The target is a DUF4258 domain-containing protein from a Syntrophomonadaceae bacterium, possibly just one domain: MDIVVSQHAIKRYRKRTFSFDQSDQEVEALLANVVQKGQILSRRPGDVWELKYRDSYVVVDIDIDSDKVTVITFLGDQVYRRWAKKKEIMPRYVPRKVAR

The starting design is an 87-residue minibinder: NPLARGRQFVRQQLQQAQQGEGDPEEAEQDIALLQLMMPIMDRLEQLLQQAQQQGQSQQQRRRIRRTMRLLRFLFRLYRRRRRRRQQ

Here is the predicted structure of the unmutated complex.
């Protein structure tokens, strides 16, 4: 099993933790540690999984053919996720008819 | 045979999840994770049988190690899910 961290996840980590002083290698190690020690929170379509370790939330792809786990993106830390949830609450949804 | 026991364990867990008296979202996630393990165990069995019949090359040893690490990783994720539900 190889753990691969995408450049997209590194960029998202810096943006969403407001940390810009860490090297790519340091961020890669932090995100790889979420894979090694984390737990599943949910499954998303397309065989991707949301993992959590402490305050770090990531989405990973598990490719069984190549024995690779790829960190596709970083969703945020607990501070960012609370802020993002506040923005989601503001839109009011008009219920659509239940299908069928 | 440890691989045969692992395969039987996964089949039993799949049956329990498919009978689904708990949360359907939790069951769907369990099923998906267990289903990833099945082809990995199949590949590991094939690699081990080839090694027994023909001896191991360096490339075959690396494939066996990578496959075993992935399987252990998925089992660890599954066990952590189970422990969380017991709390």
């Amino acid at each position: 099993m190889d753990i691969v961290v995408s450049q997209h996840a590194i960029k998202r980590y810096r943006k969403r933790t407001f940390s810009f002083d860490q090297s790519d290698q340091e961020v890669e190690a932090l995100l790889a540690n979420v894979v090694q020690k984390g737990q599943i929170l949910s499954r998303r379509p397309g065989d991707v999984w949301e993992l959590k370790y402490r305050d770090s939330y990531v989405v990973v792809d598990i490719d069984i053919d190549s024995d690779k786990v790829t960190v596709i993106t970083f969703l945020g830390d607990q501070v960012y996720r609370r802020w993002a949830k506040k923005k989601e609450i503001m839109p009011r949804y008009v219920p659509r008819k239940v299908a069928r | 045979n440890p691989l045969a026991r692992g395969r039987q364990f996964v089949r039993q867990q799949l049956q329990q999840a498919q009978q689904g008296e708990g949360d359907p979202e939790e069951a769907e996630q369990d099923i998906a994770l267990l289903q990833l393990m099945m082809p990995i165990m199949d590949r590991l069995e094939q690699l081990l049988q080839q090694a027994q019949q023909q001896g191991q090359s360096q490339q075959q040893r690396r494939r066996i190690r990578r496959t075993m690490r992935l399987l252990r990783f998925l089992f660890r994720l599954y066990r952590r899910r189970r422990r969380r539900r017991q709390q």

Binder helices 2 and 3 lie across hydrophobic target residues, including M1, V35, I40, W49, I62, I64 and V69, and charged ones such as R43 and D67. Nothing here is measured: structures and effects on binding are all computer predictions. Each design makes changes to the reference, the best binder so far.

## Design 1

What does L70N+L77F do, when L70 rests against target M1, I64 and D67, and L77 against target I40?

Predicted affinity falls sharply, and no reliable complex emerges. Polar asparagine may suit this greasy patch poorly, or phenylalanine may crowd it.

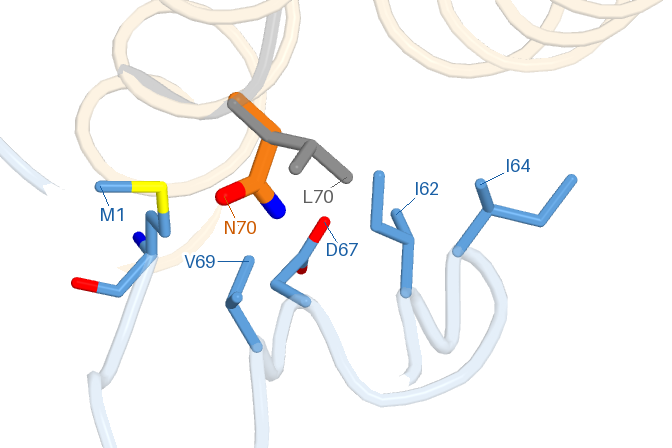
L70N on the reference pose near target M1, I64 and D67, with the old side chain gray, the new orange and target residues blue. In every panel, a dashed line is a polar contact in that particular model; the description keeps to bonds found in a majority of the models.

## Design 2

Does L34T matter, given that L34 has no consistent contact with the target?

It is predicted to impair binding. T34 makes no consistent contact either, while binder L36 gains packing with target I62, and binder R43 with target D65. These contacts do not explain the loss.

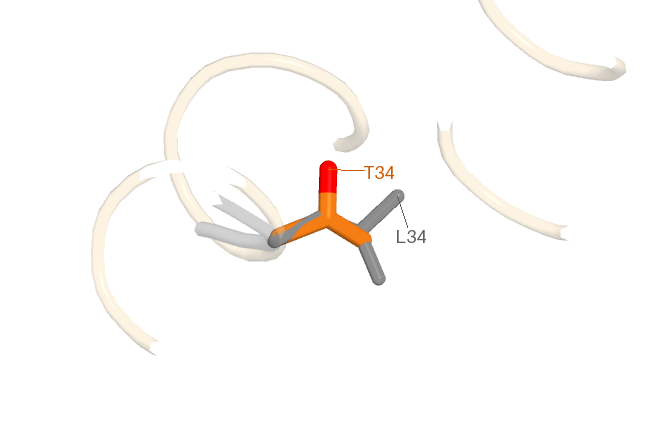
L34T, with no target residue close enough to draw.

## Design 3

How does Q29P+L33M+R80V fare? Q29 touches target S42, L33 meets target I40 and W49, and R80 hydrogen-bonds to the target backbone at K37 and G38.

It is far inferior by the score, with no dependable placement. Proline may disturb helix 2, and valine cannot make arginine's hydrogen bonds, but no single cause is isolated.

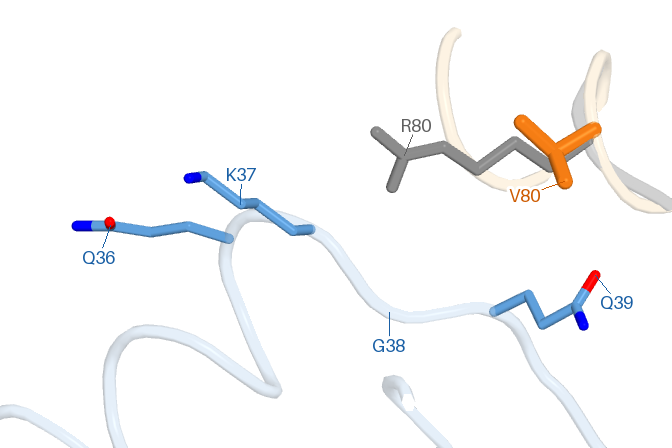
R80V on the reference pose, near target K37 and G38.

## Design 4

What about R43K+R69E? Binder R43 forms a salt bridge with target D67 and hydrogen-bonds to the target backbone at I64 and D65, while R69 only grazes target M1.

Predicted affinity rises, and this becomes the reference. K43 keeps arginine's interactions, E69 packs against target M1 and bonds to its backbone, and binder T67 gains a hydrogen bond to target D67. The added contacts plausibly help, though neither change is tested alone.

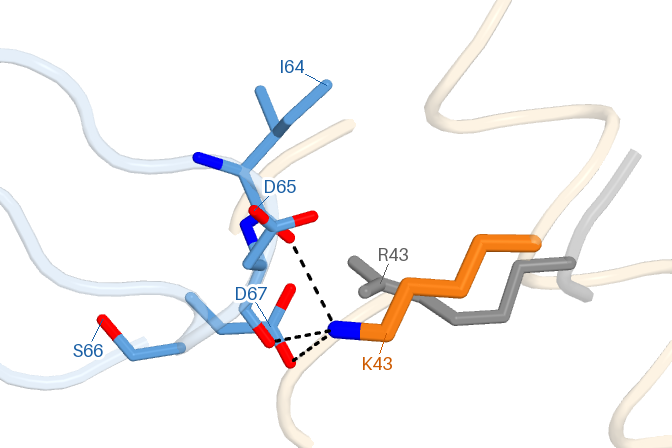
R43K beside target I64, D65 and D67.

## Design 5

What happens when E69V+L70H replaces that glutamate at target M1 and the leucine touching target M1, I64 and D67?

The pair is predicted to be very harmful, leaving the binder's position uncertain. Valine cannot offer a side-chain hydrogen bond, and histidine may fit less well than leucine.

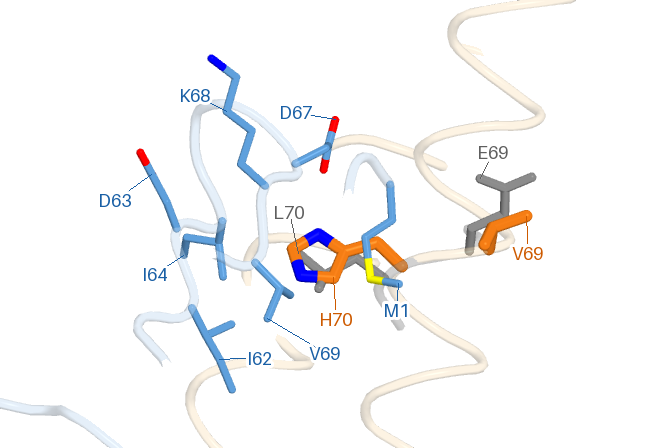
E69V+L70H near target M1, I64 and D67.

## Design 6

F73 sits among target M1, V35 and V69, and L77 leans on target I40. What follows from F73L+L77E?

The design is predicted to bind much more weakly, without a trustworthy pose. A smaller side chain at 73 and a charge at 77 probably erode hydrophobic packing.

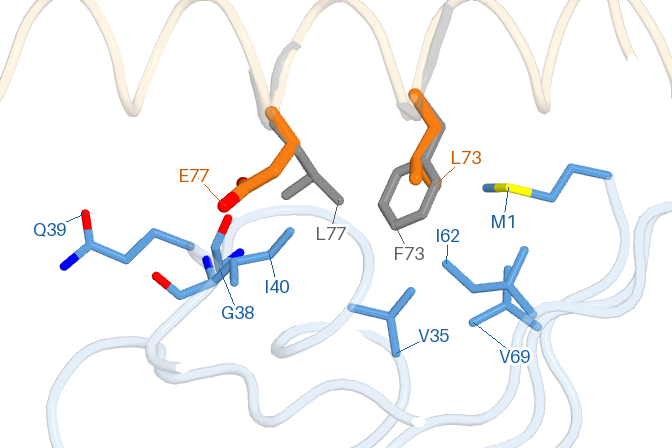
F73L+L77E on the reference pose, near target V35, I40 and V69.

## Design 7

How does R63K+L70I+L74A compare? R63 and L74 just brush target D67 and I62 respectively, while L70 contacts target M1, I64 and D67.

It is far inferior by the score and cannot be placed with confidence. Charge and hydrophobic character are preserved, so side-chain shape and size may be responsible.

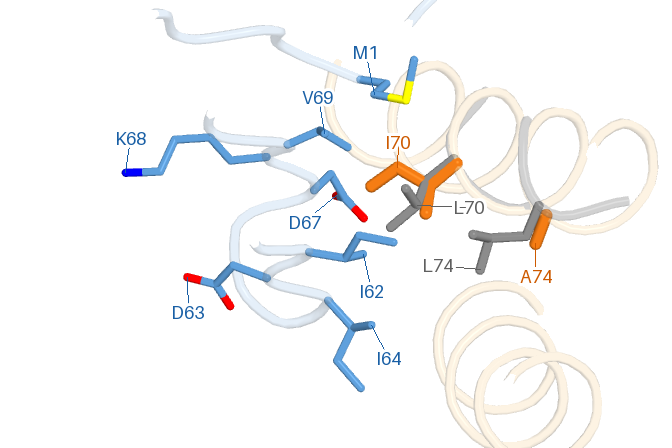
L70I+L74A on the reference pose, near target M1, I62 and I64.

## Design 8

What does K43L do alone, replacing the lysine that pairs with target D67 and bonds to the target backbone at I64 and D65?

Predicted affinity falls steeply, and no convincing complex remains. Leucine's side chain can make none of those polar interactions, which suggests they anchor helix 2.

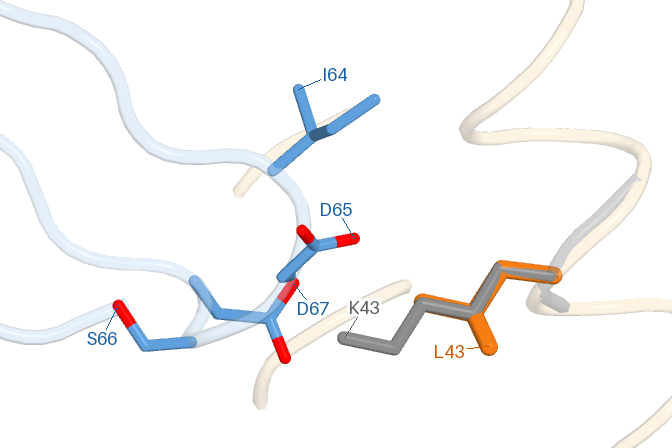
K43L on the reference pose, beside target I64, D65 and D67.

## Design 9

What comes of R66N+T67N+R84I? R66 forms a salt bridge with target D2 and contacts target M1, S66 and D67. T67 hydrogen-bonds to target D67, and R84 to target Q39 and I40.

The combination is predicted to impair binding severely, with the pose unresolved. Losing both arginines' reach and charge may matter, but the three effects cannot be separated.

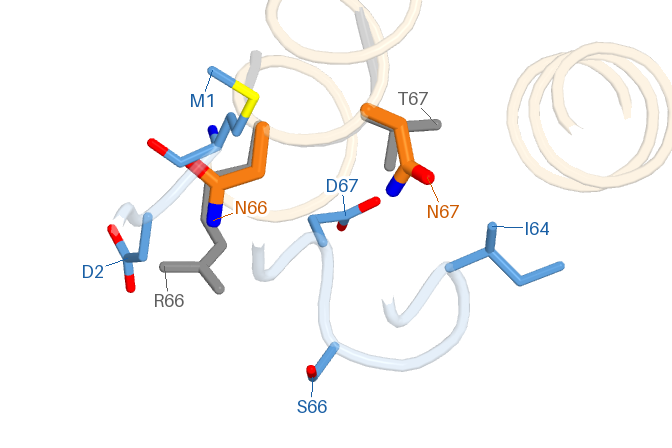
R66N+T67N on the reference pose, near target M1, D2 and D67.

## Design 10

Binder I40 touches target I64, and K43 holds target I64, D65 and D67. How does I40W+K43D perform?

It is predicted to bind far more weakly, and no reliable arrangement appears. Aspartate probably repels target D67, and tryptophan may be too bulky.

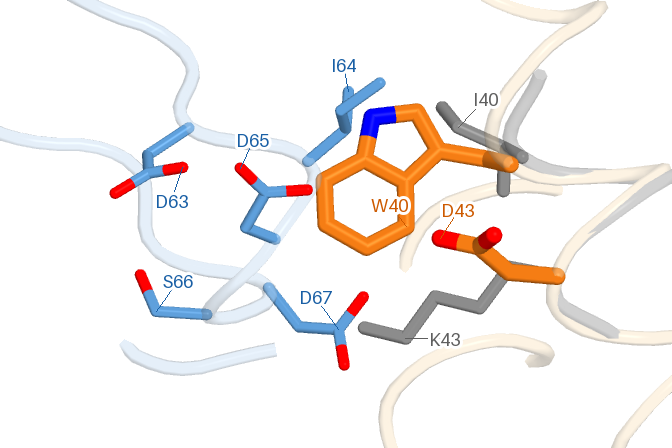
I40W+K43D on the reference pose, near target I64 and D67.

## Design 11

R81 now only skims target I40. What does R81Y bring?

It is predicted to be harmless, faring about the same, and the reference stays. Tyrosine also only skims target I40, so this position seems to contribute little.

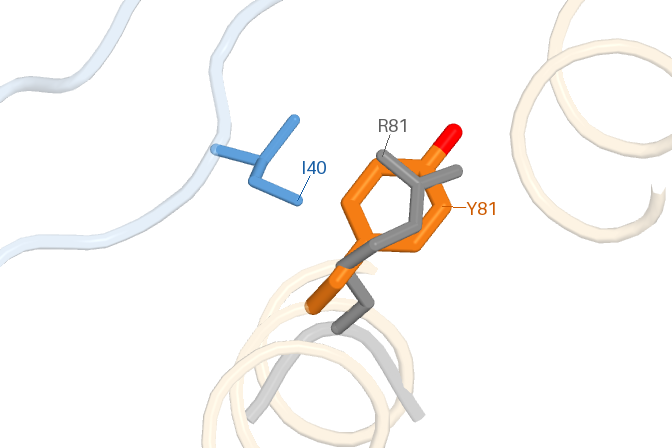
R81Y beside target I40.

## Design 12

What is the effect of A32I+F73Q+L77R? A32 lies against target R43 and W49, F73 against target M1, V35 and V69, and L77 against target I40.

Predicted affinity falls a long way, with no credible pose. Polar side chains at 73 and 77 likely suit their nonpolar partners poorly, and isoleucine may overfill alanine's space.

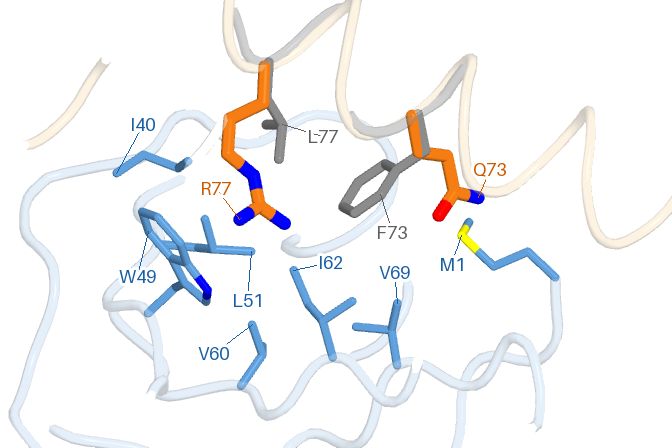
F73Q+L77R on the reference pose, near target M1, I40 and V69.

## Design 13

What if F73W alone replaces the ring that meets target M1, V35 and V69?

It is predicted to improve binding and joins R43K+R69E in the reference. W73 keeps those partners, reaches target I62 and hydrogen-bonds to the backbone of target V35, although binder R66 loses its bond to target S66. The larger ring probably fills the site better while its NH supplies a donor.

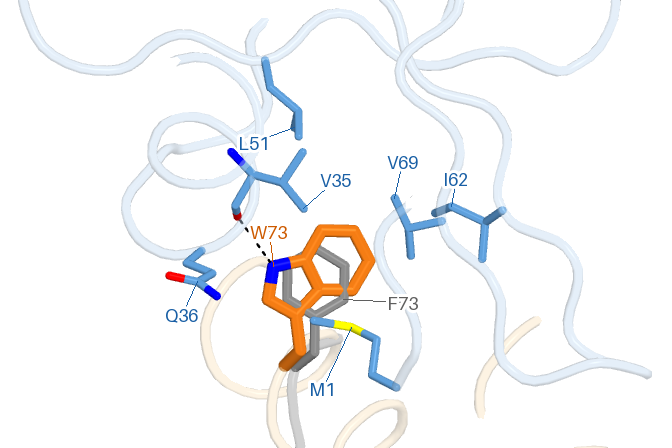
F73W among target M1, V35, I62 and V69.

## Design 14

How does Q29L+P39R+I40V turn out, when Q29 touches target S42, and binder P39 and I40 both touch target I64?

It is predicted to bind more tightly, and all three changes enter the reference. L29 contacts target S42 and R43, R39 adds a salt bridge to target D47, and R39 and V40 both still meet target I64.

Binder L36 and K43 now also pack against target I64, and binder R80 bonds to the backbone of target Q36, while binder L70 leaves target I64 and D67. The new charge pair and repacking may share the credit.

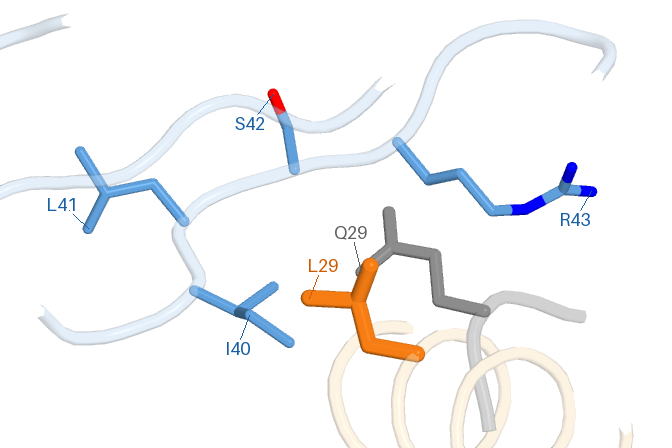
Q29L beside target S42 and R43.

## Design 15

What does L36Y+V40I+R66M do? L36 meets target W49, I62 and I64, and V40 meets target I64. R66 touches target D67 and shares a backbone hydrogen bond with target M1.

It is inferior by the score. The new residues keep those contacts, Y36 adds a hydrogen bond to target D47, and M66 packs against target M1 and D2. Binder K43 loses its packing with target I64. Tyrosine's bulk or the lost positive charge may outweigh the additions.

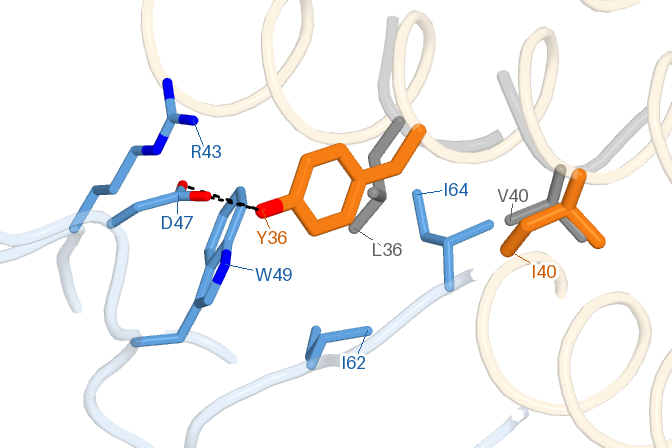
L36Y+V40I near target D47, W49 and I64.

## Design 16

E69 and L70 both rest on target M1, and E69 bonds to its backbone. Where does E69F+L70H lead?

Predicted affinity falls. F69 hardly reaches target M1, whereas H70 contacts target M1, I64 and D67, hydrogen-bonding to the last. Binder K43 and R66 lose packing with target I64 and D67 respectively. Giving up glutamate's hold may cost more than histidine adds.

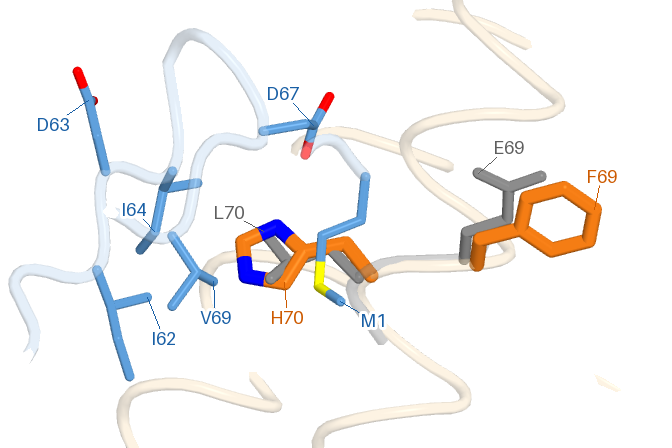
E69F+L70H near target M1, I64 and D67.

## Design 17

How does K43L+R84N fare, with K43 engaging target I64, D65 and D67, and R84 hydrogen-bonding to target Q39?

It is predicted to be harmful. N84 keeps its bond, but L43 merely grazes target I64, and binder L36 loses that partner. Binder R63 gains a salt bridge to target D67 and a bond to target D65, and binder T67 adds a backbone bond to target D67. These apparently fall short of replacing lysine, consistent with design 8.

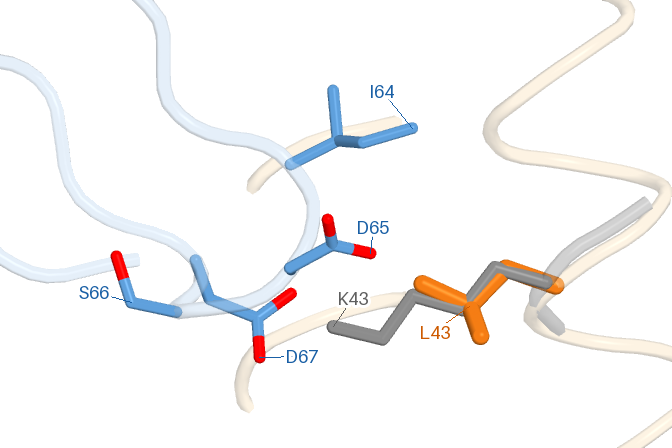
K43L beside target I64, D65 and D67.

## What does this target want?

The best is design 14, which carries Q29L+P39R+I40V+R43K+R69E+F73W and is far superior to the start by the score, with a confidently predicted interface: NPLARGRQFVRQQLQQAQQGEGDPEEAELDIALLQLMMRVMDKLEQLLQQAQQQGQSQQQRRRIRRTMELLRWLFRLYRRRRRRRQQ

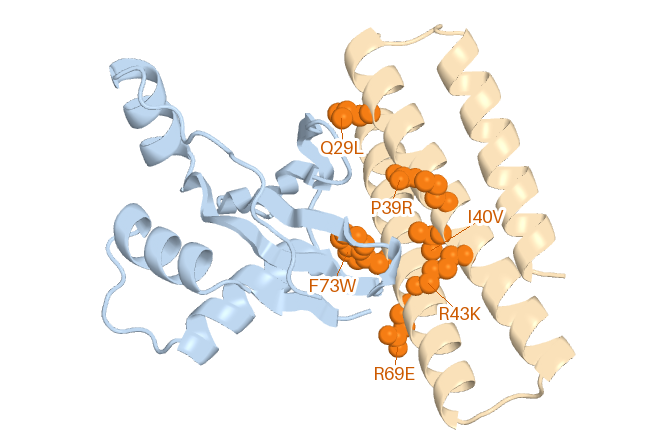
The final complex, with the target pale blue, the binder pale orange and side chains that differ from the start as orange spheres.

The predictions favor a hydrophobic center. Binder W73, the only gain traced to a single change, sits among target M1, V35, I62 and V69, flanked by binder L70 and L77. On helix 2, binder L29, A32, L33, L36 and V40 cover the surface from target S42 across W49 to I64.

They also favor polar anchors around it, most clearly a positive side chain at binder position 43 facing target D67. Combined changes support R39 for target D47, E69 for target M1, and keeping binder R66, T67 and R80.

They disfavor leucine or aspartate at binder position 43, threonine at 34, and combinations that put polar or smaller side chains at 70, 73 or 77. Extra contacts alone do not ensure higher predicted affinity.